# Reshaping a minibinder against a bacterial toxin

The surface this binder covers is mostly helical. It offers exposed aromatic rings and other oily side chains, with several arginines and an aspartate among them. It belongs to a toxin from the Rhizobium/Agrobacterium group, and the sequence here may be just one domain of that protein.

The target sequence: MNFWKKCIANMSGEAKGYKLAPRARRDLAEIWRYTFETWSLAQADAYYGDIISTVQAIASGRKRGKPIDQIHQGYLTCSCGSHWIVYRQRGAQVVIIRILHQRMNLSRHL

The starting design, a minibinder of 84 residues in three helices: MSKDEREYEELSRRQERLAYIYLTTGGQDKGILREMEKALREMEKVVERSGDKKLAKRFEEYSEGYKEFMKAARKYVKELKKEQ

Here is the predicted structure of the unmutated complex.
Amino acid sequence: MNFWKKCIANMSGEAKGYKLAPRARRDLAEIWRYTFETWSLAQADAYYGDIISTVQAIASGRKRGKPIDQIHQGYLTCSCGSHWIVYRQRGAQVVIIRILHQRMNLSRHL
Amino acid sequence: MSKDEREYEELSRRQERLAYIYLTTGGQDKGILREMEKALREMEKVVERSGDKKLAKRFEEYSEGYKEFMKAARKYVKELKKEQ
Repeated sequence: MNFWKKCIANMSGEAKGYKLAPRARRDLAEIWRYTFETWSLAQADAYYGDIISTVQAIASGRKRGKPIDQIHQGYLTCSCGSHWIVYRQRGAQVVIIRILHQRMNLSRHL
Repeated sequence: MSKDEREYEELSRRQERLAYIYLTTGGQDKGILREMEKALREMEKVVERSGDKKLAKRFEEYSEGYKEFMKAARKYVKELKKEQ
């Protein structure tokens, strides 16, 4: 099976135990764009990979973030580079809510 | 592995990463598509420069798969936007 057929077959992260909420998809696109424009395509791709690896570790149970119930009941955060990955468990899936720069105030953006 | 084959493989890996990024981000950054098309054009140049008939055959099949991917990706992204 060539790469494109594999890619078509794998068009959802939901099969990997996680899903990105619409706002998290926008966050990730903005991070990739910013990194690409600021440094390089190679660095943008690498950082994207770091974020996805962290999300996969959360989904598999290899990583568990810190609860932030004081800000939003049921949400957790896990760091990756200069960002917080904000997520919650929803049934069998981890739902990524936001991916926010660590300089941002979480209570203002959640 | 020849120099041309190494360059081709690096470009195909770039295509692979860009495709996953585009799908994962819900098609929100059209610039990713432009980078994918740029990589495809660079692969074509490598194939032409190499004169390698095996590599040309690989690229022909790769290009046809890319067209099918784009068809599926546009449909997938359209469905994601309905969930907004």

All structures and outcomes here are computed predictions, with no binding experiments behind them. Each mutant is made from the best design so far, called the baseline, and is compared with it.

## A19L

How does A19L affect binding strength? Predicted binding falls sharply. In the baseline, Ala19 on the binder's first helix tucks its methyl group against the target's Phe3 and Trp4. With leucine there, the binder can no longer be placed reliably on the target. The likely reason is crowding, since alanine lets a helix approach aromatic rings more closely than a larger side chain can. Ala19 stays.

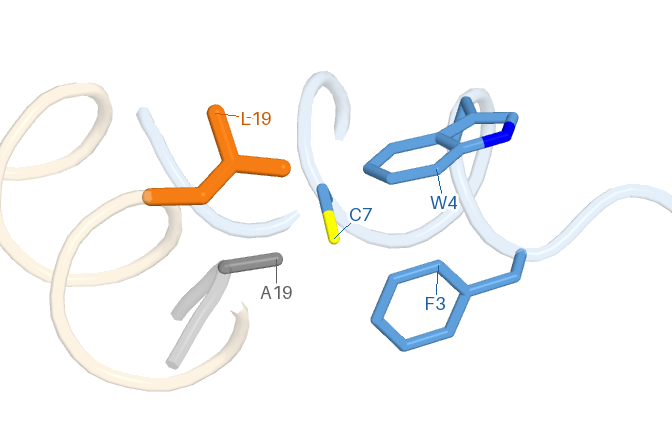
A19L beside the target's Phe3, Trp4 and Cys7, with the old side chain in gray, the new one in orange and target residues in blue. Each close-up shows one of several predicted models, with close polar atoms joined by dashes; the text counts only contacts that most of the models share.

## D29S

What happens to binding in the D29S mutant? It is predicted to stay about level. The binder's Asp29, in the loop after the first helix, forms a salt bridge with the target's Arg33, whereas serine only grazes that arginine and the neighboring Trp32. Elsewhere, binder Glu35 gains contact with target Leu41, and binder Arg17 loses its packing against target Asp45. The loop's salt bridge seems dispensable, perhaps because water competes for both charges. With nothing gained, the baseline keeps Asp29.

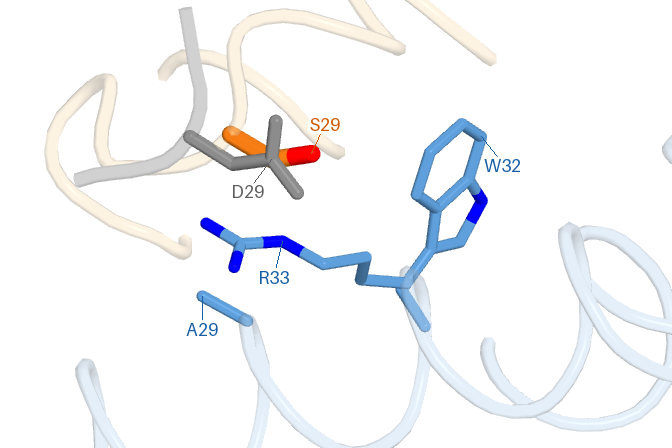
D29S with the target's Ala29, Trp32 and Arg33.

## E16W and Y62L

Is E16W with Y62L an upgrade or a downgrade? A large downgrade, by prediction, with no dependable binding arrangement. In the baseline, Glu16 on the binder's first helix lies against target Phe3. Tyr62, on its third helix, both rests on target Trp4 and makes a backbone hydrogen bond with it. Leucine lacks tyrosine's ring and hydroxyl, and tryptophan may be too bulky at position 16, but the two effects cannot be separated. Neither change is kept.

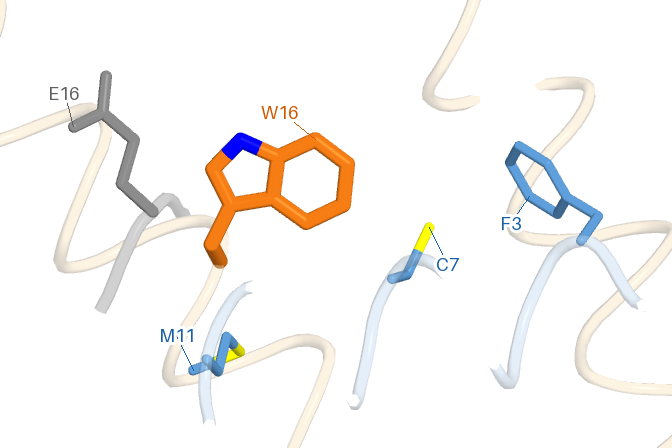
E16W with the target's Phe3, Cys7 and Met11.

## Y76E

Would the Y76E mutant bind better or worse than the baseline? Far worse, according to the prediction. Tyr76 on the binder's third helix covers the target's Met11 and hydrogen bonds to its backbone. The mutant's position on the target is uncertain, but glutamate plausibly fails at both jobs: it offers little oily surface and, when charged, cannot donate a hydrogen bond from its side chain. Tyr76 remains.

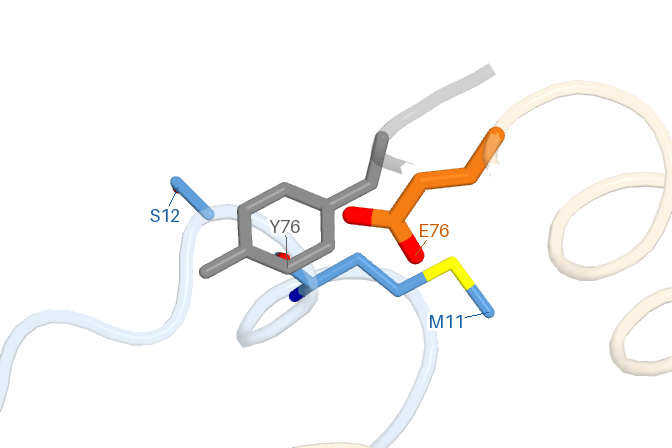
Y76E next to the target's Met11 and Ser12.

## T25L

What is the impact of T25L on binding strength? Computed binding weakens. Thr25, at the end of the binder's first helix, nestles against the target's Leu28 and Ala29. Leucine looks like a chemical match for these nonpolar partners, yet the mutant finds no convincing fit. Shape may be the trouble, because leucine branches one carbon farther from the backbone than threonine does. The change is dropped.

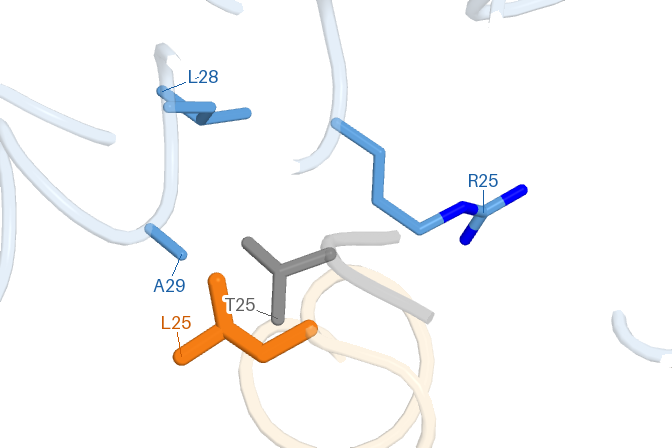
T25L with the target's Arg25, Leu28 and Ala29.

## I21W and Y66E

What happens to binding when I21W and Y66E come together? It is expected to drop steeply, and the modelled complex becomes unreliable. Ile21 on the binder's first helix fits among the target's Trp32, Asp45 and Tyr48, while Tyr66 on its third helix leans on target Trp4. Tryptophan could overfill the first site, and glutamate puts a charge in place of a ring at the second. Either could be responsible, and both are discarded.

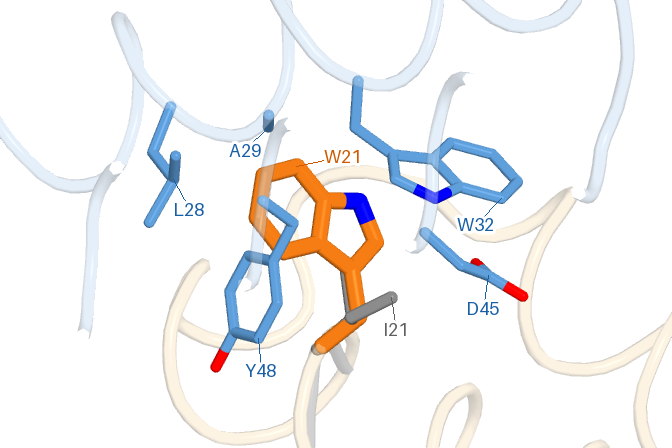
I21W, laid onto the earlier design's pose, with the target's Leu28, Ala29, Trp32, Asp45 and Tyr48.

## R14F

Is R14F a step up or a step down for binding? A predicted step down. Arg14 on the binder's first helix touches the target's Leu41, and phenylalanine does too, but binder Ile21 loses contact with target Asp45. A rigid ring may nudge the helix where a flexible arginine can adapt, although the contact at position 14 does not itself explain the loss. Arg14 is retained.

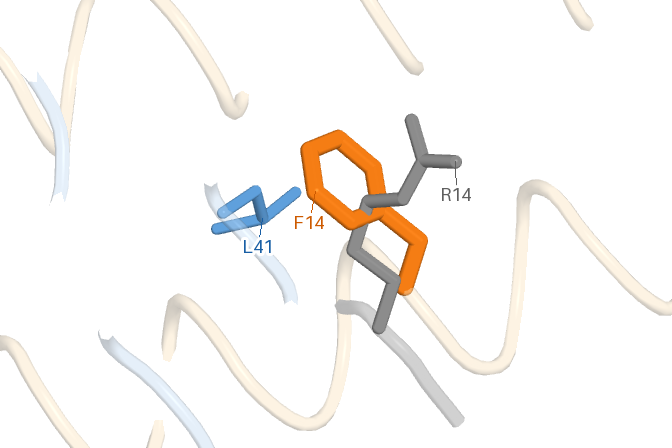
R14F beside the target's Leu41.

## T25I

Would T25I bind better or worse than the baseline? Better, in the prediction. At the end of the binder's first helix, isoleucine meets the same target residues as threonine, Leu28 and Ala29. It shares threonine's branching close to the backbone but is larger and has no hydroxyl. Since leucine fares worse here, the gain probably comes from adding oily surface in a suitable shape. T25I joins the baseline.

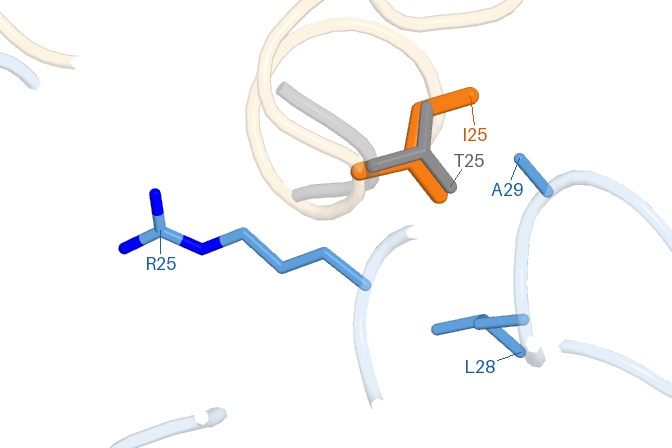
T25I with the target's Arg25, Leu28 and Ala29.

## A19F and I21S

How do A19F and I21S together affect binding strength? Predicted binding decreases greatly, leaving no trustworthy placement of the binder. Both changes lie on its first helix. Phenylalanine needs much more room than alanine takes beside target Phe3 and Trp4, and serine is probably too small and polar to replace isoleucine among target Trp32, Asp45 and Tyr48. Crowding would agree with A19L, but this pair cannot assign the blame. Neither change carries forward.

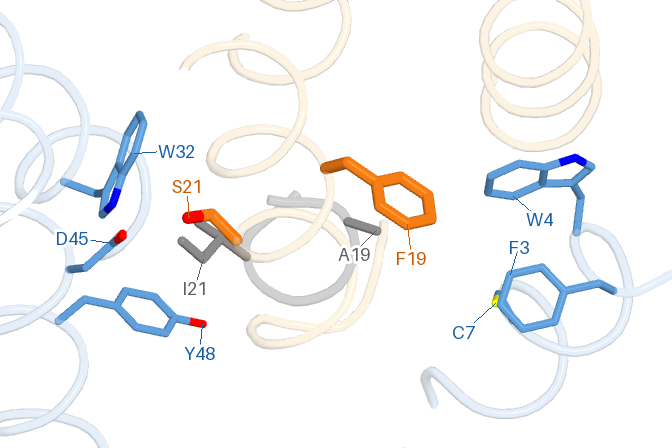
I21S and A19F with the target's Phe3, Trp4, Cys7, Trp32, Asp45 and Tyr48.

## I21R

What becomes of binding in the I21R mutant? It is predicted to fall a long way. The binder's Ile21 touches target Asp45, so an arginine might seem well placed for a salt bridge, but no reliable complex emerges. Isoleucine also lies against the target's Trp32 and Tyr48, and this single change suggests that a compact nonpolar fit there is worth more than a possible charge pair. Ile21 stays.

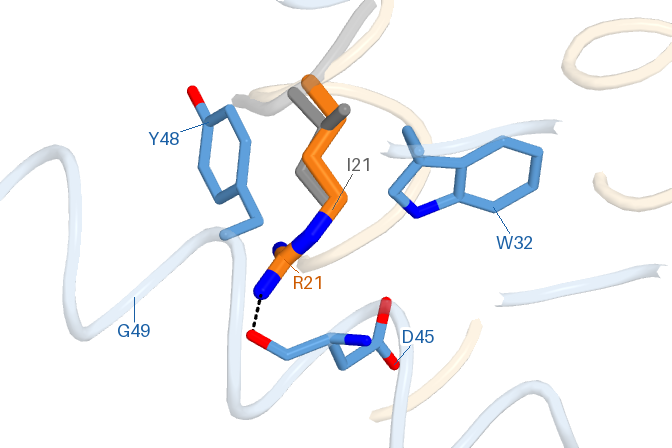
I21R among the target's Trp32, Asp45, Tyr48 and Gly49.

## E35R and G65Y

Is E35R with G65Y an upgrade or a downgrade? A major downgrade in computed binding. On the binder's second helix, Arg35 keeps glutamate's contact with target Phe36. On its third, Gly65 only skims target Trp4, whereas tyrosine reaches the target's Asn2, Trp4 and Lys5.

The interface also shifts: binder Tyr20 leaves target Phe3 and Cys7 to lie against Tyr48, and binder Thr24 gains a backbone hydrogen bond with target Arg25. The new contacts may come at the cost of the overall fit, though neither change is tested alone. Both are dropped.

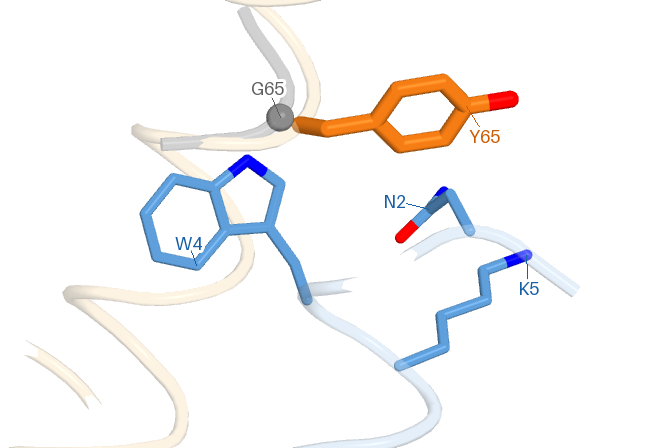
G65Y with the target's Asn2, Trp4 and Lys5.

## I21Y and M36I

Would a mutant with I21Y and M36I bind better or worse than the baseline? Much worse is the prediction, and its binding geometry is unresolved. Tyrosine brings a large ring to the spot isoleucine fills among target Trp32, Asp45 and Tyr48. On the binder's second helix, Met36 reaches target Trp4, which a shorter, stiffer isoleucine might miss. The result fits the other replacements of binder Ile21, although M36I may contribute. The baseline is unchanged.

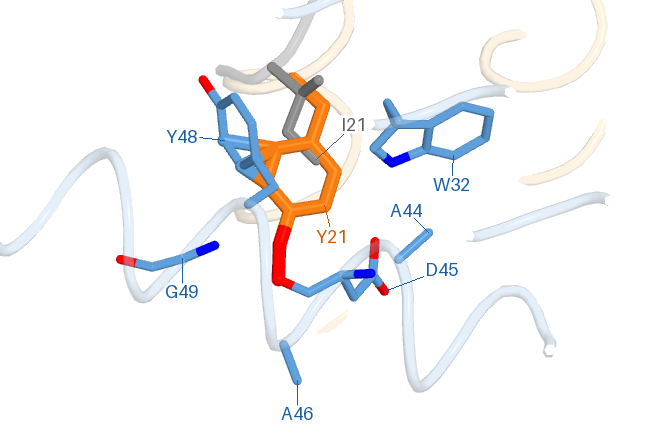
I21Y with the target's Trp32, Ala44, Asp45, Ala46, Tyr48 and Gly49.

## I25V and E68R

What do I25V and E68R do to binding strength? Modelled binding declines. The binder's Val25 still meets target Leu28 and Ala29, and position 68 on its third helix only brushes target Ile8 with either side chain. Meanwhile, binder Tyr20 loses target Phe3 and Cys7, and binder Ile21 loses target Asp45. Valine, a carbon smaller than isoleucine, may fill its site less well, but the charge reversal at position 68 could also matter. Neither is adopted.

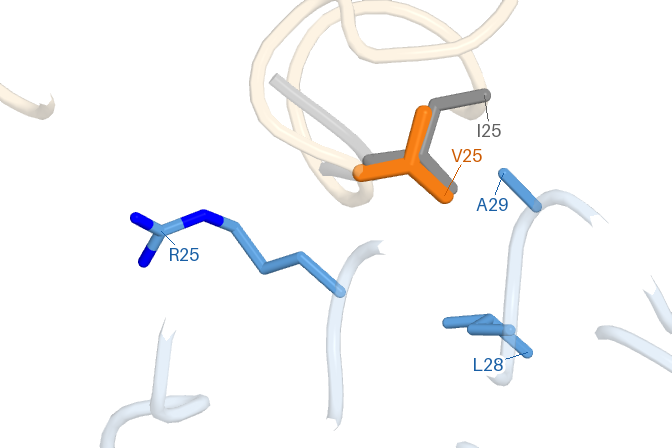
I25V with the target's Arg25, Leu28 and Ala29.

## Y76E on the T25I baseline

What happens to binding with Y76E now that the binder carries Ile25? It is again predicted to drop sharply. This time the contacts can be read: tyrosine lies against the target's Met11, while glutamate hardly reaches it. Binder Leu23 picks up target Cys7, but the binder's Tyr20, Ile21 and Leu80 lose the target's Cys7, Asp45 and Arg25, respectively. This suggests that Tyr76 helps seat the binder beyond its own patch, and it is kept.

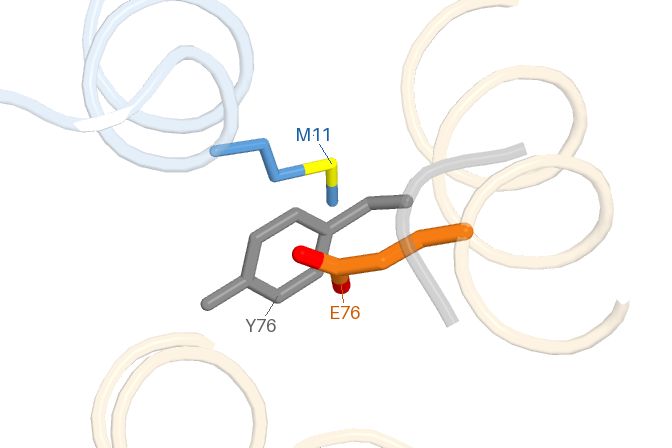
Y76E beside the target's Met11.

## Q15M and Y20K

Is Q15M with Y20K an upgrade or a downgrade? A predicted upgrade. Both sit on the binder's first helix. Gln15 makes only glancing contact with target Trp4 in the baseline, whereas methionine settles against it. Lys20 keeps tyrosine's contact with target Phe3 and gives up the one with Cys7. Methionine's flexible, sulfur-containing chain suits an aromatic face, and lysine's carbon chain can also lie along a ring, so either might supply the gain. Both enter the baseline.

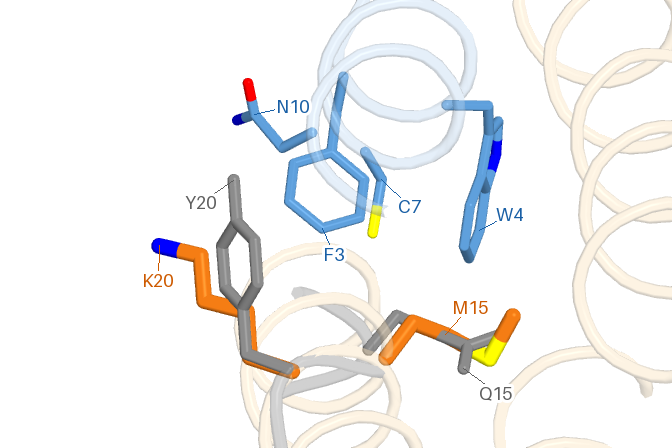
Y20K and Q15M with the target's Phe3, Trp4, Cys7 and Asn10.

## L80H

Would L80H bind better or worse than the baseline? Far worse, as modelled. Leu80, late in the binder's third helix, rests against the target's Arg25, while histidine makes no lasting contact with the target. The binder's Gln28 and Met36 also lose target Arg26 and Trp4, respectively. Arginine has a nonpolar stalk beneath its charge, and leucine may suit it better than a polar ring does. Leu80 stays.

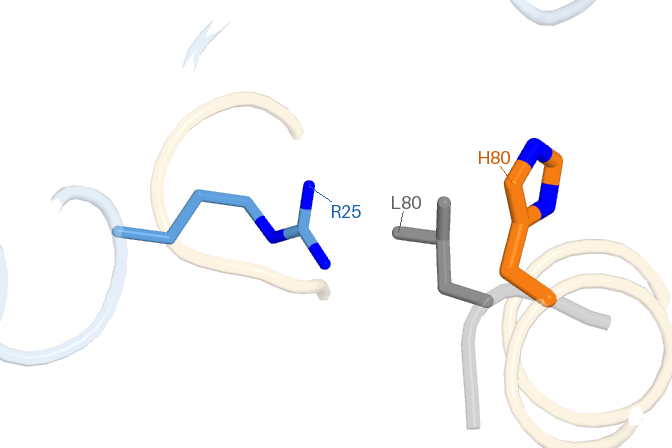
L80H next to the target's Arg25.

## I32P

What is the effect of I32P on binding strength? Predicted binding increases greatly. Near the start of the binder's second helix, proline lies against the target's Trp32, as isoleucine does. The binder's nearby Asp29 now also presses against target Arg33. Proline often disrupts the middle of a helix, but it is well tolerated in the first turn and pairs well with aromatic rings. It may steady this corner of the binder, though the small shift in contacts hardly accounts for so large a gain. I32P joins the baseline.

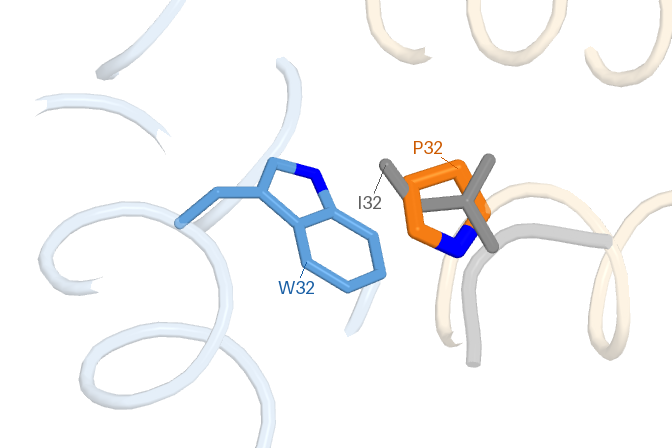
I32P beside the target's Trp32.

## D29K

What happens to binding in the D29K mutant? It is expected to weaken severely. In the binder's loop, Asp29 pairs with the target's Arg33, and lysine puts a positive charge beside that arginine instead. Lysine does touch target Ala29 and Arg33 and forms a salt bridge with target Glu30, while binder Leu18 gains contact with target Trp32. Because serine is tolerated here in the starting design, repulsion or bulk seems a likelier cause than the lost bridge alone. Asp29 is retained.

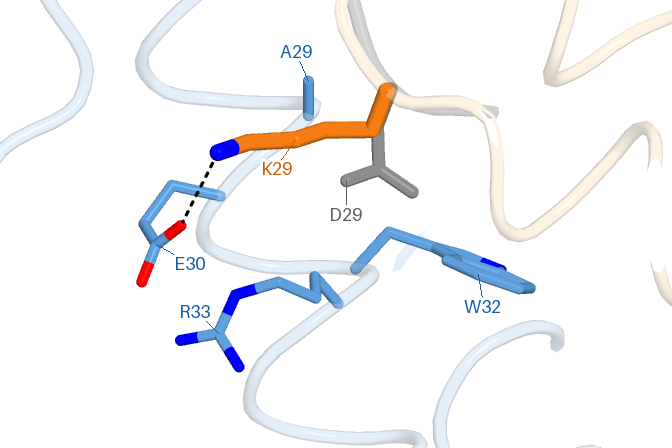
D29K with the target's Ala29, Glu30, Trp32 and Arg33.

## Q15M, Y20K, T25I and I32P together

The best design overall carries Q15M, Y20K, T25I and I32P. It is predicted to bind far better than the starting design, and its interface is modelled with confidence.

Its sequence: MSKDEREYEELSRRMERLAKIYLTIGGQDKGPLREMEKALREMEKVVERSGDKKLAKRFEEYSEGYKEFMKAARKYVKELKKEQ

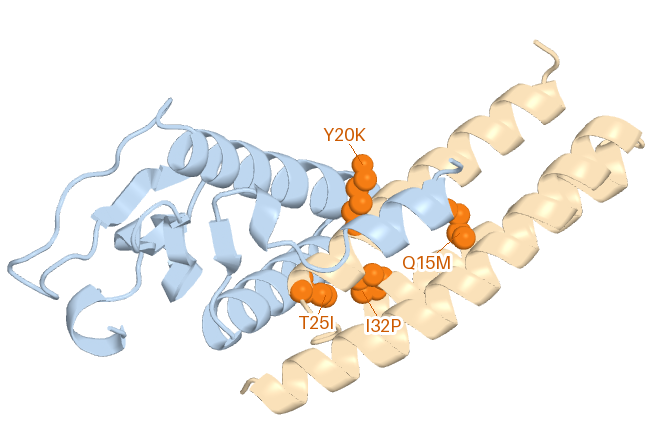
The whole final complex, with the target in pale blue, the binder in pale orange and the side chains that differ from the start as orange spheres.

## What this target wants from a binder

Around the target's Phe3 and Trp4, the predictions favor a small residue at binder position 19, with Met15 and Lys20 supported only as a pair. The binder's Met36, Tyr62, Tyr66 and Phe69 also surround that tryptophan, though none is tested alone. Farther along the third helix, the favored choices are tyrosine at 76, offering a ring and a hydrogen bond to target Met11, and nonpolar leucine at 80 against target Arg25.

Across the rest of the site, the predictions favor nonpolar side chains of a particular shape: isoleucine at binder position 21 against target Trp32 and Tyr48, isoleucine at 25 against target Leu28 and Ala29, and proline at 32 against target Trp32. Binder position 29 appears to accept aspartate or serine, and position 14 does better with arginine than with phenylalanine.

On the binder, the predictions argue against bulk at 19, arginine at 21, leucine at 25, glutamate at 76, histidine at 80 and a positive charge at 29. They seem to reward a close fit to this surface more than added contacts for their own sake.